# Shaping a Nanobody Against a DUF1292 Protein

The target is a DUF1292 domain-containing protein from Negativicoccus succinicivorans.

Target sequence: MNDTEVKERLAELGVVETEAEDEVLLVQDFADGRYAVITDSEGRAPETFAEELYWTLYADDGEFLWTVTIQDGAALADLLAAGAGDEDLITRMSDLRAKNTEEFLNRQ

Starting nanobody, numbered sequentially: EVQLVESGGGVVQPGGSLRLSCAASGSLSIVLARYWYRQAAGIERELIATITFGRLKKYVDSVKGRFTISRDNSENTMYLQMNSLRAEDTGLYYCAAVEQFLLFTTRYWGQGTLVTVSS

Co-folded model of the target and the binder:
Amino acid sequence: MNDTEVKERLAELGVVETEAEDEVLLVQDFADGRYAVITDSEGRAPETFAEELYWTLYADDGEFLWTVTIQDGAALADLLAAGAGDEDLITRMSDLRAKNTEEFLNRQ
Amino acid sequence: EVQLVESGGGVVQPGGSLRLSCAASGSLSIVLARYWYRQAAGIERELIATITFGRLKKYVDSVKGRFTISRDNSENTMYLQMNSLRAEDTGLYYCAAVEQFLLFTTRYWGQGTLVTVSS
Repeated sequence: MNDTEVKERLAELGVVETEAEDEVLLVQDFADGRYAVITDSEGRAPETFAEELYWTLYADDGEFLWTVTIQDGAALADLLAAGAGDEDLITRMSDLRAKNTEEFLNRQ
Repeated sequence: EVQLVESGGGVVQPGGSLRLSCAASGSLSIVLARYWYRQAAGIERELIATITFGRLKKYVDSVKGRFTISRDNSENTMYLQMNSLRAEDTGLYYCAAVEQFLLFTTRYWGQGTLVTVSS
């Protein structure tokens, strides 16, 4: 899946491109007002979806909740497609965060 | 050890402007959020402005259109531009940041800078 196909799939799954300060941001809104911002490791909209991404969850007022790294854009799209509603999706992302943490600690 | 230091507070008349600065004393890795809070006497600290990791900005309703949060390209300093100031904006203004290093997040707070809006 190339970057264009990933971007199209993410848009179909509810990821919205939002302009801010002459930049395009990837944002996913949830019904309760929480939102996630999808970036590369530098906090910018990804130039490629073949690299690691950050999915970072915020409260409606902007308070940071948590972040999870995702292997690439195809993996992100698969996670979004598997979610059965907002809470199921957020739970799946939290589970991935826990799995990533366990794998990191096991390598130490 | 990283510390956040606010500056730019002072006394100003209603309708006036101030620009607050918040500088980090050392290098931060990945900064997941940057904030301005304010605290009036006898009241809990209120979040008023946020910049997210993806540079999305959020404001509490009472400051929308009057206050602007920003950061410089080095990401070592952030600002709060406060315009059309009102008496109810009087308070101690704090900056804060959330850094991720490896698996851990740390929240840093500044000591605050006083803003007084009085006629």

Every structure and effect on binding here is a computed estimate, not a measurement.

## CDR1, CDR2 and the target's strands

The first mutant carries L32N, T52K, L56H and K58R. Binder L32 rests on target F64 and T67, while the other three touch target Y35. In terms of predicted binding, this is a large step backward from the starting design, which stays the current lead. No reliable pose emerges, perhaps because polar groups replace two leucines that covered nonpolar surface.

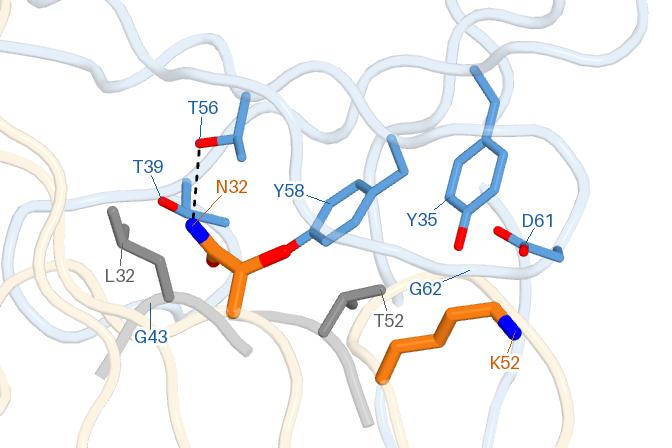
L32N and T52K near target Y35 and Y58, with old side chains gray, new ones orange and target residues blue. The close-ups each come from a single predicted structure, whose polar contacts are dashed; the text goes by what most predictions agree on, which may be fewer bonds.

Next come I30P, R55L, L56D and L103I. Binder I30 touches target Y54, R55 pairs with target E23, L56 meets target L25 and Y35, and L103 lies against the target's helix. Relative to the current lead, the modelled interaction is much weaker. P30 has no lasting contact and L55 cannot form the salt bridge. D56 hydrogen-bonds to target Y35, but its charge may suit this acidic neighbourhood poorly.

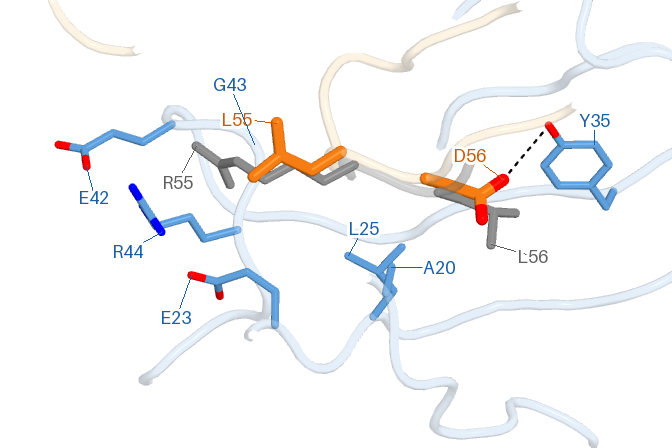
R55L and L56D near target E23, L25 and Y35.

Another mutant combines Y35F, T52G, G54T and L56V. Binder Y35 hydrogen-bonds to the target backbone at G62 and F64, T52 and L56 touch target Y35, and G54 only grazes the target. The computed verdict is strongly destabilizing for binding. No pose is dependable, but losing the tyrosine hydroxyl or reshaping CDR2 by moving its glycine could be responsible.

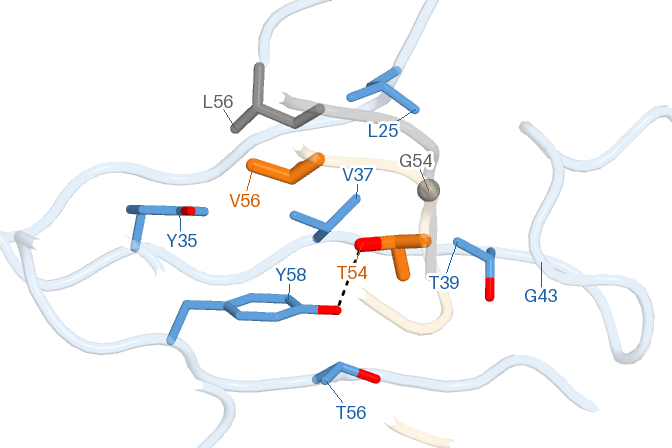
G54T and L56V near target L25, Y35 and V37.

Now take L32R, Y35Q, V98I and Q100Y. Binder L32, Y35 and V98 surround target F64, while Q100 brushes target Y54 and T67. With these swaps, the target is expected to find the nanobody a far looser partner. Its placement becomes uncertain, plausibly because arginine and glutamine disturb the fit around target F64.

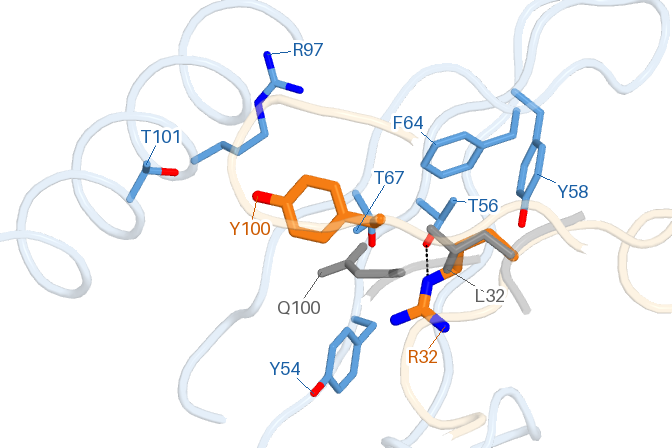
L32R and Q100Y near target Y54, F64 and T67.

## CDR3, the target's helix and the neighbouring loops

F53I, Q100Y and L103P arrive together. Binder F53 spans target T39, E42, G43 and Y54, Q100 is scarcely engaged, and L103 covers target T101, F104 and L105. What they produce is weaker predicted binding. I53 reaches target V37 and Y100 settles on target Y54 and T67, but P103 keeps only target F104. Binder R55 also loses its salt bridge, so the losses may outweigh the new packing.

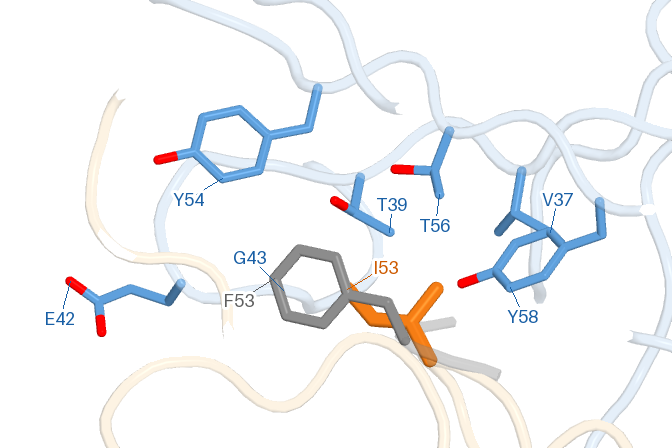
F53I near target V37, T39 and Y58.

Consider I30L with L103P, at positions touching target Y54 and the target's helix respectively. The pair tends to worsen modelled binding. L30 retains target Y54, but P103 gives up target L105, and binder Y35 loses its hydrogen bond to target G62. Either loss could matter in this background.

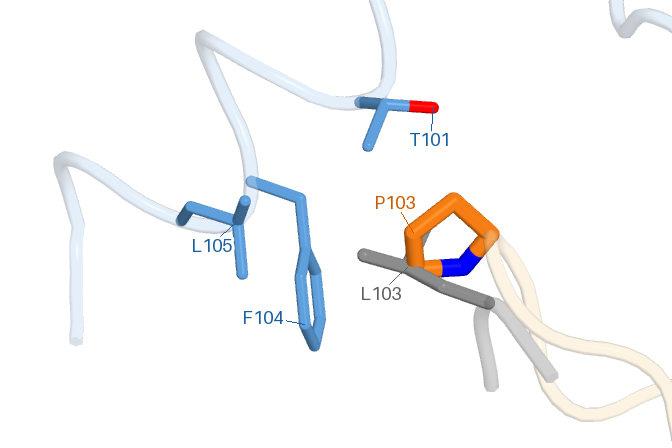
L103P near target T101, F104 and L105.

The next swaps are Y35W, T50G, G54Q and L103E. Binder Y35 and T50 meet target G62, G54 is marginal, and L103 sits on the target's helix. Predicted binding falls far behind the current lead. There is no trustworthy pose, though tryptophan may not reproduce tyrosine's hydrogen bonds, and glutamate seems ill suited to a hydrophobic patch.

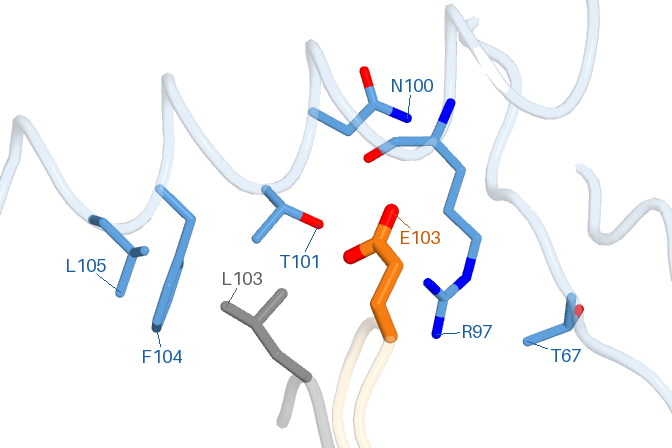
L103E laid onto the current lead's pose, near target T101, F104 and L105.

## Around target E23 and E63

R55S and K58L remove two positive charges. Binder R55 pairs with target E23 but lies near the like-charged target R44, and K58 leans on target Y35. The computed interaction is about as strong as before, and the current lead stays. L58 preserves the packing, and binder G54 gains a backbone hydrogen bond to target G43. That bond and reduced repulsion may offset the lost salt bridge.

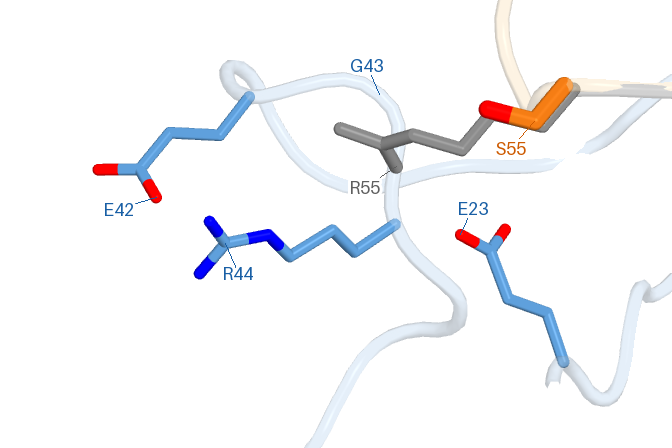
R55S near target E23 and R44.

Y35I and R107P both concern target E63, which binder Y35 lies against and R107 pairs with. The prediction is a large destabilization of binding. Neither new residue holds a contact, and framework Y37 of the binder loses its hydrogen bond to target E63. The polar network around this target loop therefore appears important.

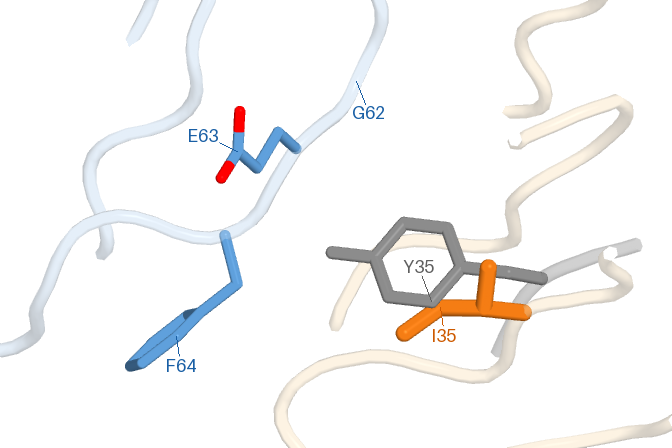
Y35I near target G62, E63 and F64.

## Around target Y54, Y58 and T67

Now combine T52I, F53I, Q100Y and T105D. Binder T52 touches target Y35 and Y58, F53 covers target T39 and its surroundings, Q100 skims target Y54, and T105 meets target F64. The target is predicted to find this mutant a tighter partner, and it becomes the current lead.

I52 packs against target Y58 and G62, and I53 against target V37 and T39. Y100 lies on target Y54 and T67 and hydrogen-bonds to target T69, while D105 forms a salt bridge with target R97. Since F53I and Q100Y fare worse alongside L103P, their value seems to depend on the accompanying swaps.

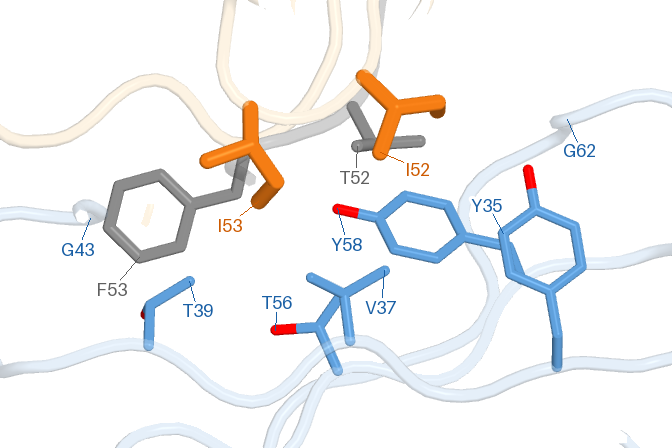
F53I and T52I near target V37, T39 and Y58.

R34T and L102P alter binder residues with little interface role: R34 has no persistent contact, and L102 just brushes target F104. The result is much weaker predicted binding. No convincing pose is found, and the old contacts do not explain why.

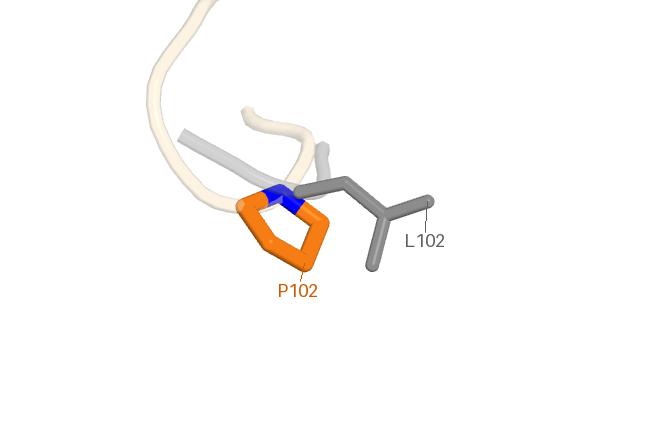
L102P, with no target residue close enough to draw.

Consider Y35R, K58R and Y100I. Binder Y35 hydrogen-bonds to target G62 and F64, K58 to target D60, and Y100 to target T69. The set worsens modelled binding sharply. The pose is unresolved, but replacing two hydrogen-bonding tyrosines is a likelier cause than the conservative lysine swap.

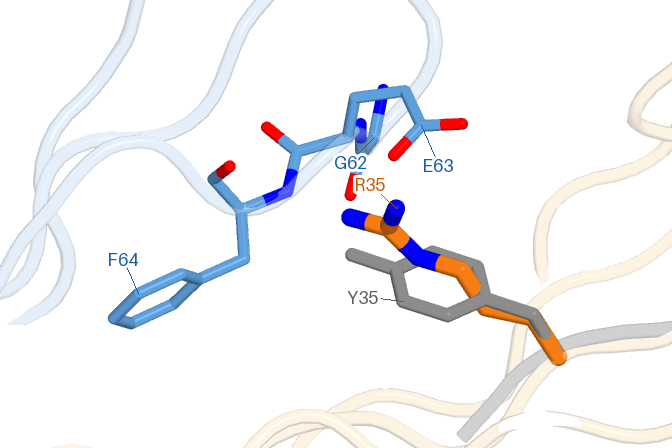
Y35R laid onto the current lead's pose, near target G62, E63 and F64.

L102P and L103P place adjacent prolines in CDR3, where L102 grazes target F104 and L103 touches target N100 and F104. In terms of predicted binding, this is an improvement, and both join the current lead. P102 now reaches target Y54, P103 sits on target T101 and F104, and binder Y100 adds a hydrogen bond to the backbone of target T69. Prolines restrict the backbone, so the pair may hold a useful loop shape that the earlier mutants with just one of them miss.

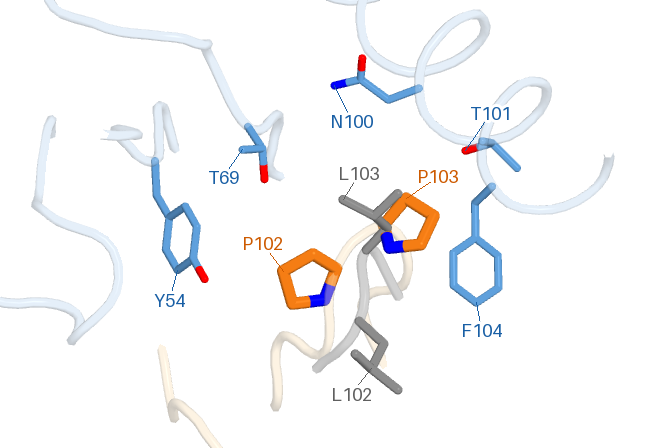
L102P and L103P near target Y54, T101 and F104.

Next are I30L, R34T and T50S. Binder I30 touches target E42 and Y54, R34 remains unengaged, and T50 meets target G62. The modelled interaction grows stronger, so all three enter the current lead. L30 lies against target G43 and Y54, while T34 and S50 make little or no contact. Binder R55 gains packing with target L25 and a hydrogen bond to the backbone of target G43, suggesting that the loops settle differently. I30L and R34T both occur in earlier losing mutants, so context again seems to matter.

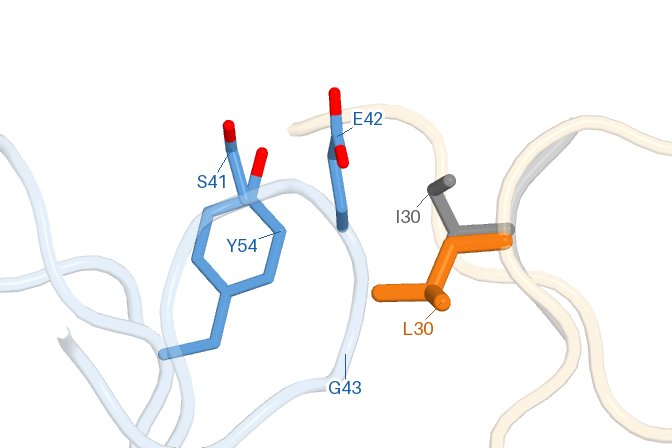
I30L near target E42, G43 and Y54.

## Contacts across the binder's loops

Take I53L, K57T, Y100Q and P102L. Binder I53 touches target V37, T39 and Y58, K57 pairs with target E21, and Y100 and P102 share target Y54. The computed verdict is heavily destabilizing for binding. L53 keeps only target V37, T57 loses the salt bridge, and Q100 bonds to target T67 but leaves target Y54 and T69. L102 touches both of those, apparently without compensating.

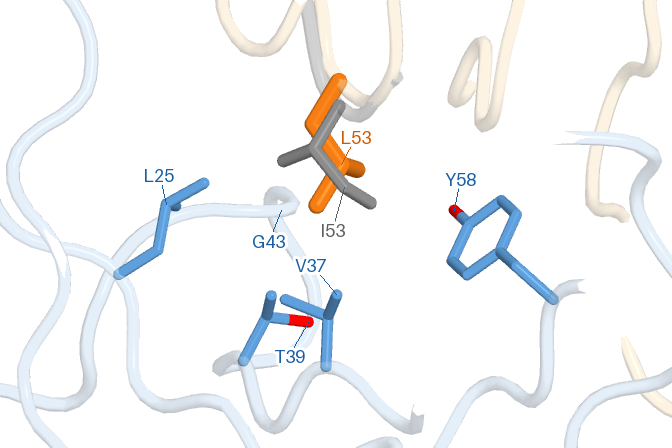
I53L near target V37, T39 and Y58.

Another mutant brings Y35M, R55W, L56F and P102F. Binder Y35 grips the target's G62–F64 loop, R55 pairs with target E23, L56 touches target Y35, and P102 touches target Y54. The target is expected to find it a looser partner. Both phenylalanines find packing, but M35 and W55 largely disengage, and binder K57 loses its salt bridge. Added hydrophobic bulk seems a poor substitute for these polar contacts.

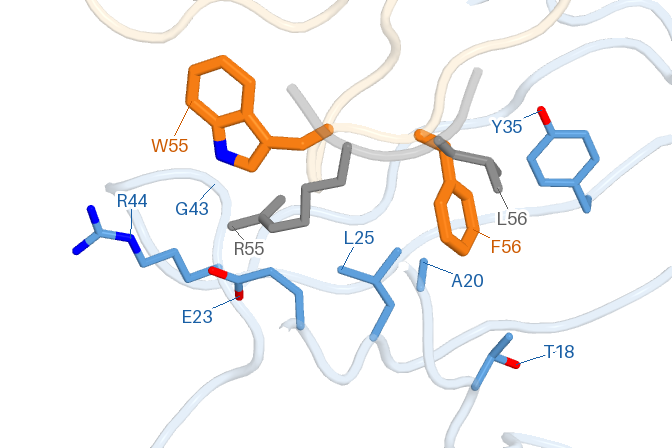
R55W and L56F near target A20, E23 and L25.

With L30Y, L32F, S50D and V98G, the swaps fall on binder L30 beside target Y54, L32 and V98 on target F64, and S50 near target D61. What follows is far weaker predicted binding. No pose is reliable, but larger rings may crowd the site, glycine removes a packing side chain, and aspartate may repel target D61.

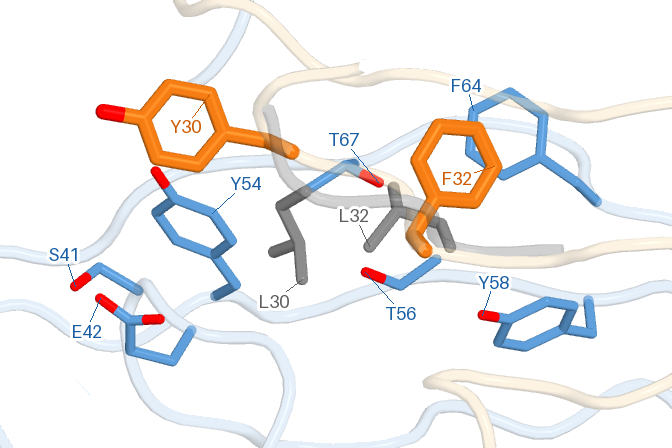
L32F and L30Y near target Y54, F64 and T67.

Consider Y100G with D105I. Binder Y100 engages target Y54, T67 and T69, while D105 contacts target F64, T67 and R97. The pair greatly worsens modelled binding. The complex has no settled pose, probably because the ring, its hydroxyl and the charge partner for target R97 vanish together.

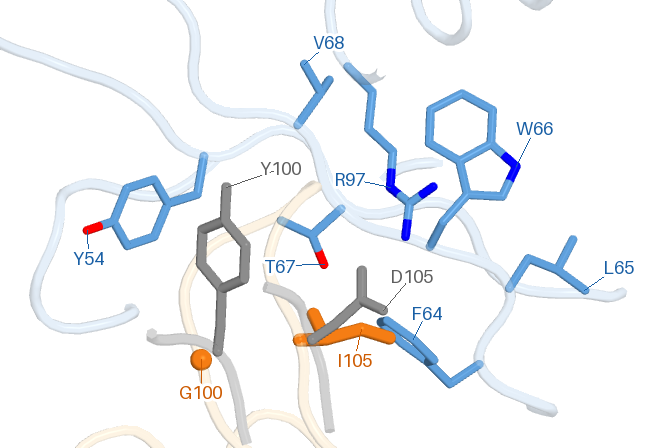
D105I and Y100G laid onto the current lead's pose, near target Y54, T67 and R97.

## The whole interface

The best design carries I30L, R34T, T50S, T52I, F53I, Q100Y, L102P, L103P and T105D. It is predicted to bind far better than the start, with a confidently modelled interface.

Its sequence: EVQLVESGGGVVQPGGSLRLSCAASGSLSLVLATYWYRQAAGIERELIASIIIGRLKKYVDSVKGRFTISRDNSENTMYLQMNSLRAEDTGLYYCAAVEYFPPFDTRYWGQGTLVTVSS

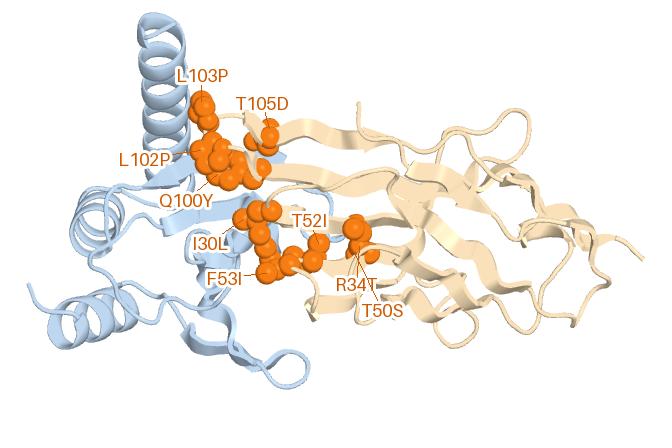
The final complex, with the target pale blue, the binder pale orange and side chains that differ from the start as orange spheres.

The predictions favor a binder that holds the target's G62–F64 loop: tyrosine at binder position 35 for backbone hydrogen bonds, aliphatic L32 and V98 against target F64, and Y37 and R107 as polar partners for target E63. In CDR2, they favor isoleucines at 52 and 53 against the target's strands. Binder R55 and K57 pair with target E23 and E21, although R55 and K58 can be replaced together at little predicted cost.

In CDR3, the favored combination is tyrosine at 100 for target Y54 and T69, prolines at 102 and 103, and aspartate at 105 facing target R97.

The predictions discourage replacing binder Y35 or L32, since every mutant doing so fares worse, and likewise removing Y100 once it is established. Acids at binder positions 50, 56 and 103 also appear only in losing mutants. Because no swap is tested alone, these preferences describe combinations rather than independent effects.